# Mutational analysis of a nanobody designed against a DUF3219 protein

The target was a DUF3219 domain-containing protein from Bacillaceae.

Target sequence: MKQNLFINDFKIEAEQIMHQFVEKDGRKVNKLTIDFIVSHEDYHDVTTLLYKNNFDVKVPDSNLSFQAKISNYATSITNLYEENSKGTFHLELQEM

Starting nanobody (VHH), numbered sequentially and not by an antibody scheme: EVQLVESGGGLVQAGGSLRLSCVASGISGVILIDAWYRQPPGNERDWVATIFDGETEYADSVKGRFTVSRDNAKNTLYLQMNSLEPEDTATYYCWDKILEIWGQGTLVTVSS

All structures and effects on binding described here were computed, not measured, and would have to be confirmed by experiment.

## 1. I31V+F52Y+D96Q

The variant I31V+F52Y+D96Q, with one mutation in each CDR, scored below the starting design, which remained the parent. Binder Y52 formed a hydrogen bond to target T48 and stayed against Y51, but lost the packing that phenylalanine had made with T47 and T48. Binder Q96 kept the hydrogen bond to target Y73 without the accompanying packing, whereas V31 still rested on that tyrosine. Binder D34 also gained a hydrogen bond to target Y51. The added polar contacts apparently did not offset the lost packing.

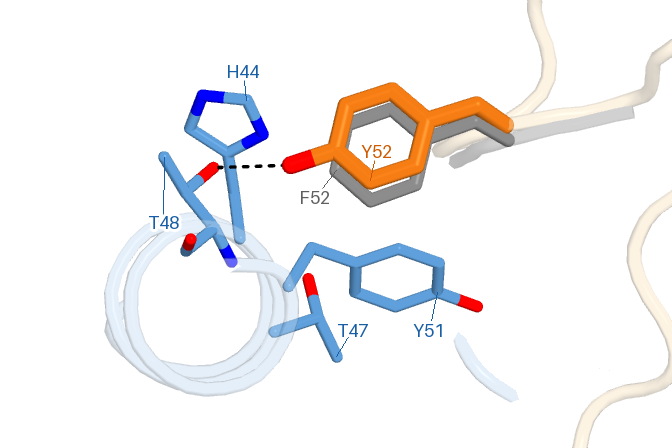
Binder mutation F52Y, with the old side chain in gray, the new one in orange and target H44, T47, T48 and Y51 in blue. In every panel, a dashed line is a polar contact in that particular model; the text goes by what most predictions agree on, which may be fewer bonds.

## 2. I31L+K97R+L99Y

With I31L+K97R+L99Y, the modelled interface deteriorated sharply. In the parent, binder I31 lay against target Y73, binder L99 against target N72 and Y73, and binder K97 against target Y51, with a hydrogen bond to target N53. The variant could not be placed reliably on the target. Crowding by the two larger CDR3 side chains was possible, but there were no dependable contacts to confirm it.

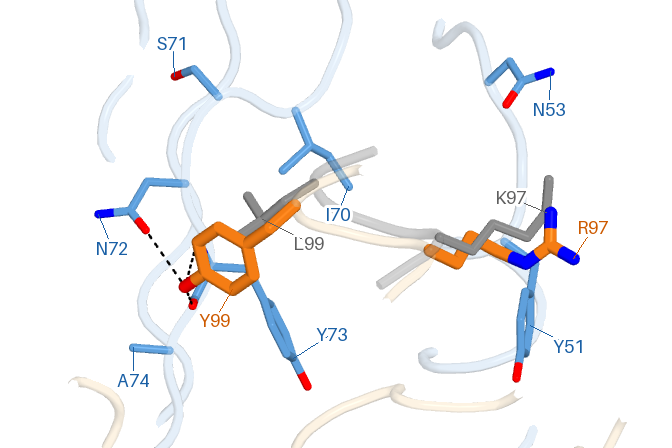
Binder L99Y and K97R near target Y51, N53, N72 and Y73.

## 3. V30F+L32E+F52H

V30F+L32E+F52H scored far below the parent and gave no trustworthy binding geometry. In the parent, CDR1 was tied to a target strand through its main chain, with binder V30 hydrogen-bonded to the backbone of target T75 and binder L32 to target Y73. Added bulk and charge may have disturbed this arrangement, although the simultaneous replacement of F52 in CDR2 left the cause open.

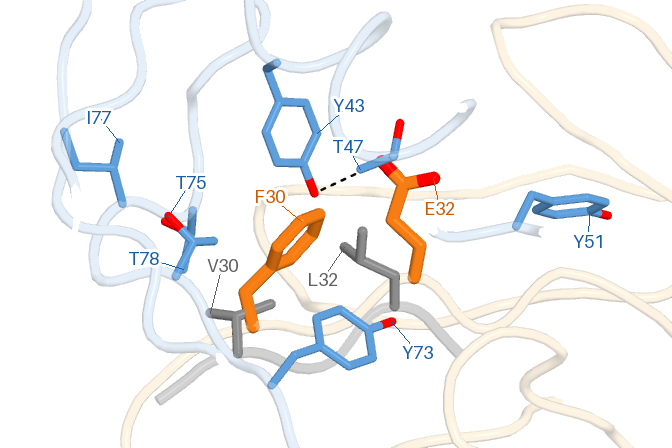
Binder V30F and L32E with target Y43, Y51, Y73, T75 and T78.

## 4. L32V+D53T

The double mutation L32V+D53T also scored far below the parent. Binder D53, in CDR2, had packed against and hydrogen-bonded to target H44, while its backbone bonded to target Y81. Both new side chains branch close to the main chain, which might have altered the local loop shapes, but the predicted complex was too uncertain to implicate either one.

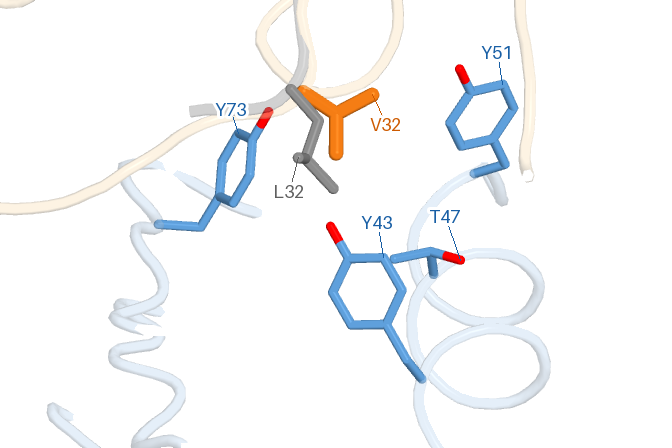
Binder L32V beside target Y43, T47, Y51 and Y73.

## 5. I27V+L99I

The modelled interface improved with I27V+L99I, and this variant became the parent. In CDR3, binder I99 kept the contacts of leucine with target N72 and Y73 and also reached I70 on the same strand. In CDR1, I27 had packed against target A74, whereas the shorter V27 only grazed target Y73 and A74. A better fit of isoleucine along the strand was the likely explanation, although the two mutations were not tested separately.

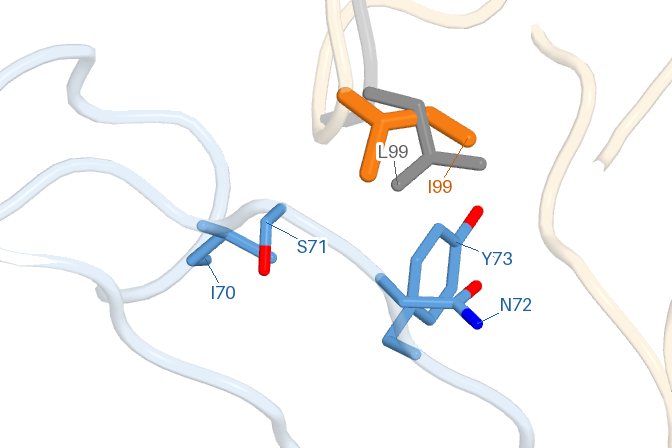
Binder L99I alongside target I70, S71, N72 and Y73.

## 6. F52Q

The single CDR2 mutation F52Q scored above the parent and was carried forward. Phenylalanine had spanned T47, T48 and Y51 on the target helix, while glutamine packed against Y51 alone. The neighbouring binder residue, D53, gained a hydrogen bond to target T47. A slimmer, polar side chain may have suited the hydroxyl-bearing face of the helix by leaving the threonines accessible for hydrogen bonding.

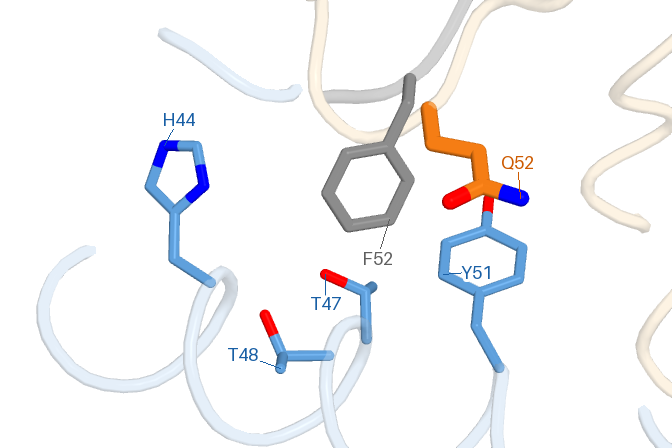
Binder F52Q facing target H44, T47, T48 and Y51.

## 7. S28T+Q52F+I99L

S28T+Q52F+I99L, which restored two starting residues, caused the modelled interface to deteriorate markedly. Binder F52 spread over target H44, T47, T48 and Y51, and the hydrogen bond from binder D53 to target T47 disappeared. Binder L99 lost the contacts that I99 made with target I70 and S71 in the parent. Neither serine nor threonine at binder position 28 engaged the target consistently, so the two reversions were the more plausible cause.

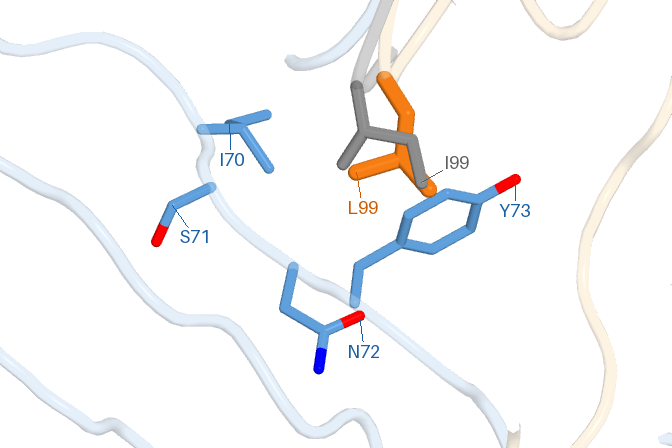
Binder I99L next to target I70, S71, N72 and Y73.

## 8. L32F+I98F

Introducing two phenylalanines, L32F+I98F, gave a variant that scored far below the parent. Binder F32 extended its packing from target Y73 to Y43, T75 and F89, and binder F98 met the same target residues as isoleucine (L50, Y51, I70 and Y73). However, binder D53 lost its hydrogen bonds to target T47 and Y81. The rings may have shifted the nanobody enough to loosen CDR2, outweighing the extra packing in CDR1.

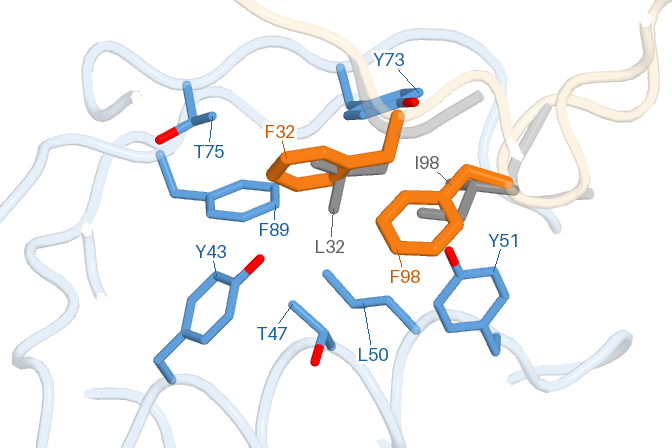
Binder I98F and L32F among target Y43, L50, Y51, Y73, T75 and F89.

## 9. D34P

D34P alone made the modelled interface deteriorate severely. The CDR1 aspartate had rested against target Y51, whereas proline made no persistent contact. Binder V30 lost its main-chain hydrogen bond with target T75, and binder I31 and Q52 came away from target Y73 and Y51, respectively. New packing of binder V30, L32 and I33 against target T78, F89 and Y51, respectively, did not compensate. Proline restricts the backbone and lacks an amide hydrogen, so it probably reshaped the loop.

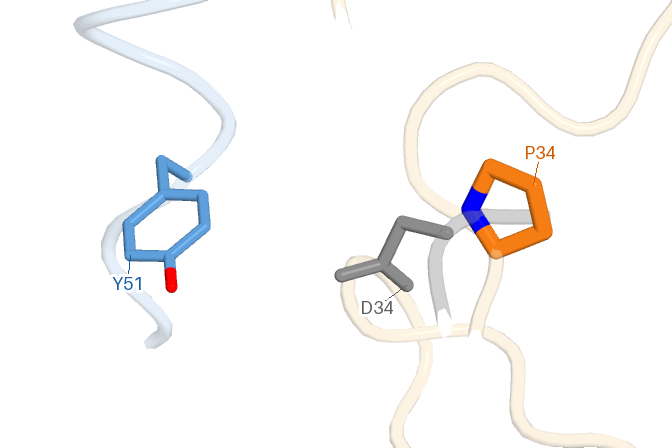
Binder D34P opposite target Y51.

## 10. L32E+Q52H+K97H

The combination L32E+Q52H+K97H scored far below the parent, and its placement on the target was uncertain. Binder Q52 and K97 had both leaned on target Y51, and binder L32 on target Y73. A glutamate among these aromatic residues would be costly to desolvate, and histidine might not reproduce the hydrogen bond from binder K97 to target N53. Neither explanation could be checked.

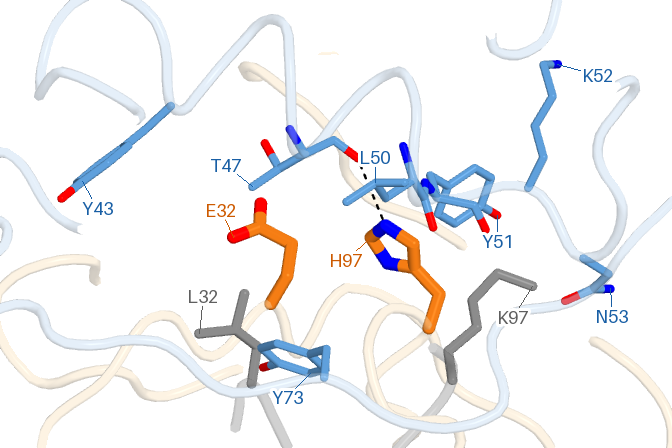
Binder K97H and L32E with target Y43, Y51, N53 and Y73.

## 11. V27A+S28T+D53S

V27A+S28T+D53S scored above the parent and replaced it. Binder S53 kept the packing against target H44 and the hydrogen bond to T47, gave up the backbone bond to Y81, and added bonds to both the side chain and the backbone of T48. In CDR1, A27 made no lasting contact, T28 lightly brushed target A74, and the L32 backbone gained a hydrogen bond to target Y51. The small hydroxyl side chain of S53 appeared well matched to the two helix threonines, though its contribution was not isolated.

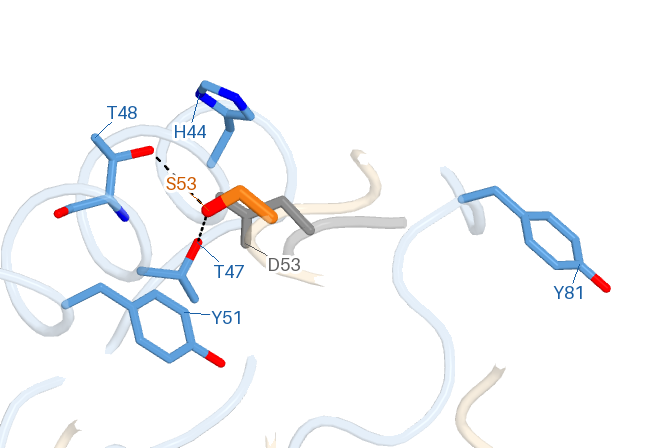
Binder D53S with target H44, T47, T48, Y51 and Y81.

## 12. S53N+K97I+I98L

The modelled interface deteriorated greatly with S53N+K97I+I98L. Asparagine at binder position 53 still contacted target H44 and T47 but made neither bond to T48. Binder I97 packed against target Y51 but had no side-chain donor for target N53, while binder L98 kept the same partners as isoleucine. Target Y51 also lost its contacts with binder L32 and D34. The thinner hydrogen-bond network probably accounted for much of the decline.

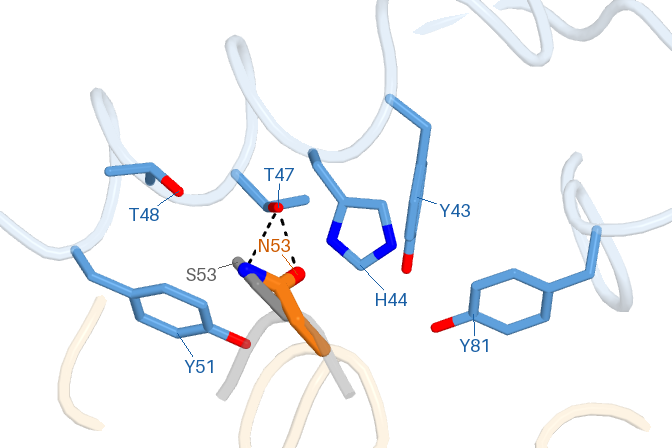
Binder S53N near target H44, T47, T48 and Y51.

## 13. S53G+K97P+I98L

A different set at the same positions, S53G+K97P+I98L, scored far below the parent as well. Binder G53 exchanged all of serine's contacts with the target helix for a backbone hydrogen bond to target Y81. Binder P97 stayed against target Y51 but lost the bond to target N53. Binder L32 and D34 again disengaged from target Y51, and binder I99 from target S71. The result was consistent with a need for both polar side chains, although I98L, shared with variant 12, could also have contributed.

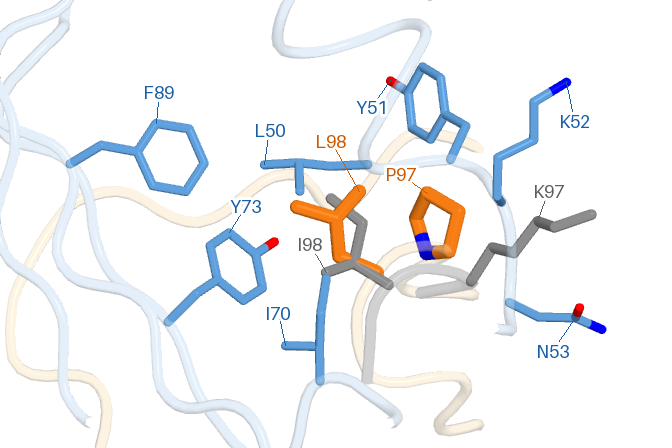
Binder I98L and K97P beside target L50, Y51, N53, I70 and Y73.

## 14. G29I+D34G+I98E

G29I+D34G+I98E scored far below the parent, with no dependable model of the complex. Binder I98 had occupied a largely hydrophobic patch between the target helix (L50, Y51) and strand (I70, Y73), presumably a poor site for a carboxylate. In CDR1, the variant also added bulk at G29, close to target A74 and T75, and removed the D34 side chain that had met target Y51. These effects could not be separated.

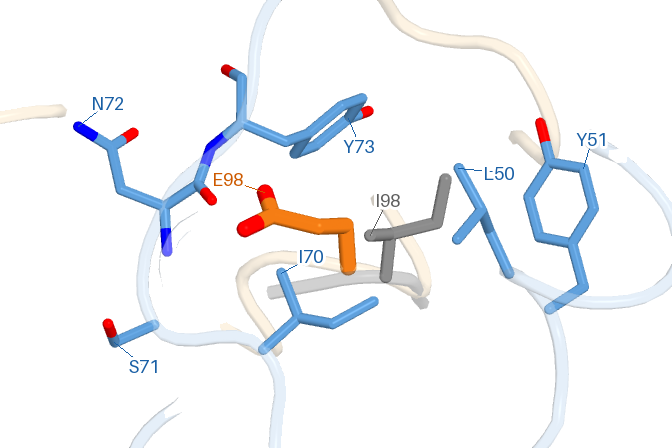
Binder I98E, with the variant superimposed on the parent's pose, near target L50, Y51, I70 and Y73.

## 15. T28E+E55N+I99S

With T28E+E55N+I99S, the modelled interface deteriorated substantially. Binder I99 had covered the target strand from I70 to Y73, whereas serine reached only Y73. Binder E28 still skimmed target A74, and binder N55 lost a marginal contact with target H44. Elsewhere, binder S53 lost its packing against target H44 and its bond to the T48 backbone, and binder L32 its bond to target Y51. Removal of the hydrophobic side chain at position 99 seemed the most direct explanation.

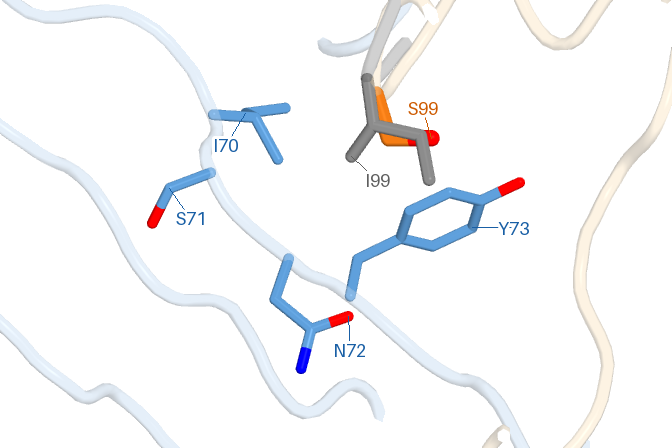
Binder I99S with target I70, S71, N72 and Y73.

## 16. T28I+S53L+D96Y

The variant carrying T28I+S53L+D96Y scored far below the parent and yielded no reliable binding mode. Leucine at binder position 53 lacked the hydroxyl available to bond with target T47 and T48, and tyrosine at binder position 96 needed much more room than the aspartate beside target Y73. Either could have been disruptive, and a role for the peripheral T28I was not excluded.

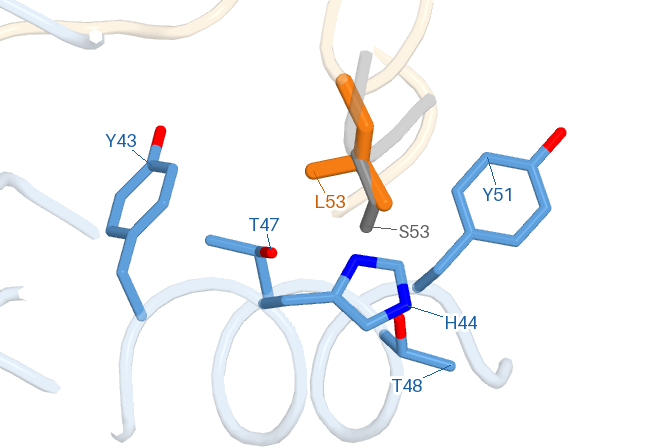
Binder S53L facing target H44, T47, T48 and Y51.

## 17. G29Y+I31V+L32Y

Three CDR1 mutations, G29Y+I31V+L32Y, caused the modelled interface to deteriorate steeply. In the parent, this segment ran along target Y73, A74 and T75, and the backbone of binder L32 bonded to target Y51 and Y73. Two added tyrosines may have been too bulky for so close an approach, but the variant's position was too poorly defined to show this.

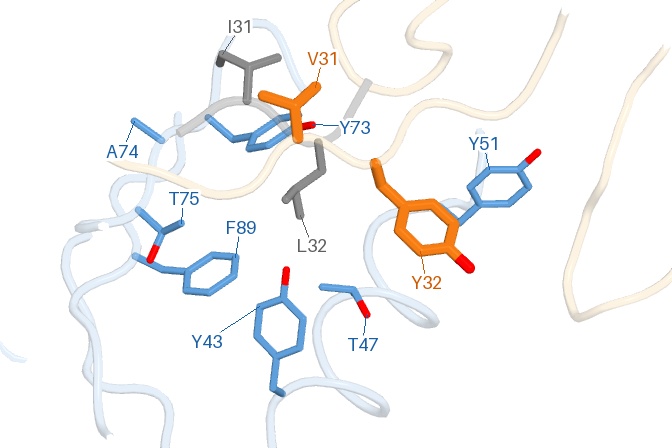
Binder L32Y and I31V among target Y43, Y51, Y73, A74 and T75.

## 18. D96F

On its own, the CDR3 mutation D96F scored far below the parent, and no convincing complex was predicted. Binder D96 had both packed against target Y73 and hydrogen-bonded to it. Phenylalanine is larger and cannot make that bond. Together with the variants containing glutamine or tyrosine here, this result suggested that the site favored a short hydrogen-bond acceptor.

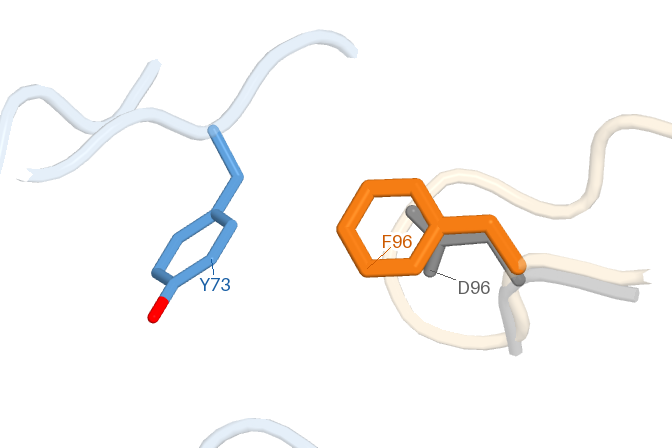
Binder D96F next to target Y73.

## 19. I31M

I31M scored about level with the parent and was not carried forward. Methionine packed against target Y73 as isoleucine had. Binder V30 traded its packing against target T75 for a further backbone hydrogen bond to that residue, binder L32 gained contact with target T47, and binder K97 bonded to the backbone of target Y51. These adjustments had little net effect, suggesting that this CDR1 position tolerated a flexible hydrophobic side chain.

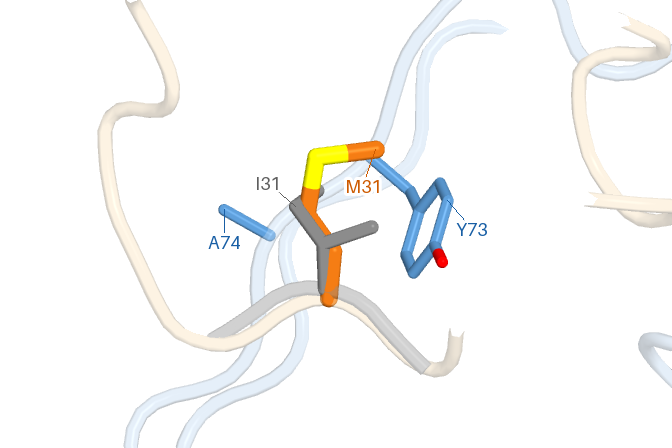
Binder I31M beside target Y73 and A74.

## Final design

The best design was variant 11, which scored far above the starting nanobody. It accumulated the changes from variants 5, 6 and 11, differing from the start by I27A+S28T+F52Q+D53S+L99I, and its interface was predicted with confidence.

Final sequence: EVQLVESGGGLVQAGGSLRLSCVASGATGVILIDAWYRQPPGNERDWVATIQSGETEYADSVKGRFTVSRDNAKNTLYLQMNSLEPEDTATYYCWDKIIEIWGQGTLVTVSS

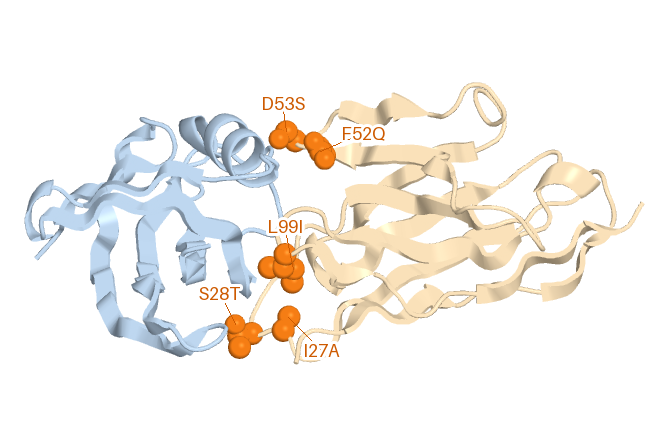
The final complex, with the target in pale blue, the binder in pale orange and the side chains that differ from the start as orange spheres.

## What the predictions favored

The predictions favored a binder that bridged the target helix bearing H44, T47, T48 and Y51 and the strand from K69 to T75, with target Y51 and Y73 at the centre of the interface.

In CDR3, the preferred residues were a short acceptor (D96) for target Y73, a long donor (K97) that lay against target Y51 and reached N53, and two isoleucines. Binder I98 sat between helix and strand, and I99 extended along the strand. In CDR2, polar side chains suited the helix: glutamine was preferred to phenylalanine at position 52 despite packing less, and the small S53 bonded to both target threonines. CDR1 contributed main-chain hydrogen bonds from V30 and L32, isoleucine or methionine at position 31 against target Y73, and D34 against target Y51. The salt bridge from binder E100 to target K69 and the packing of framework N72 and A73 against target T78 completed the interface but were not probed.

The clearest changes to avoid, each tested alone, were proline at binder position 34 and phenylalanine at 96. Combined mutations argued less directly against aromatic or acidic residues at 32, added bulk at 29 and 30, and replacement of S53, K97, I98 or I99. Overall, the predictions favored snug aliphatic packing and intact hydrogen bonds over larger side chains that simply touched more of the target.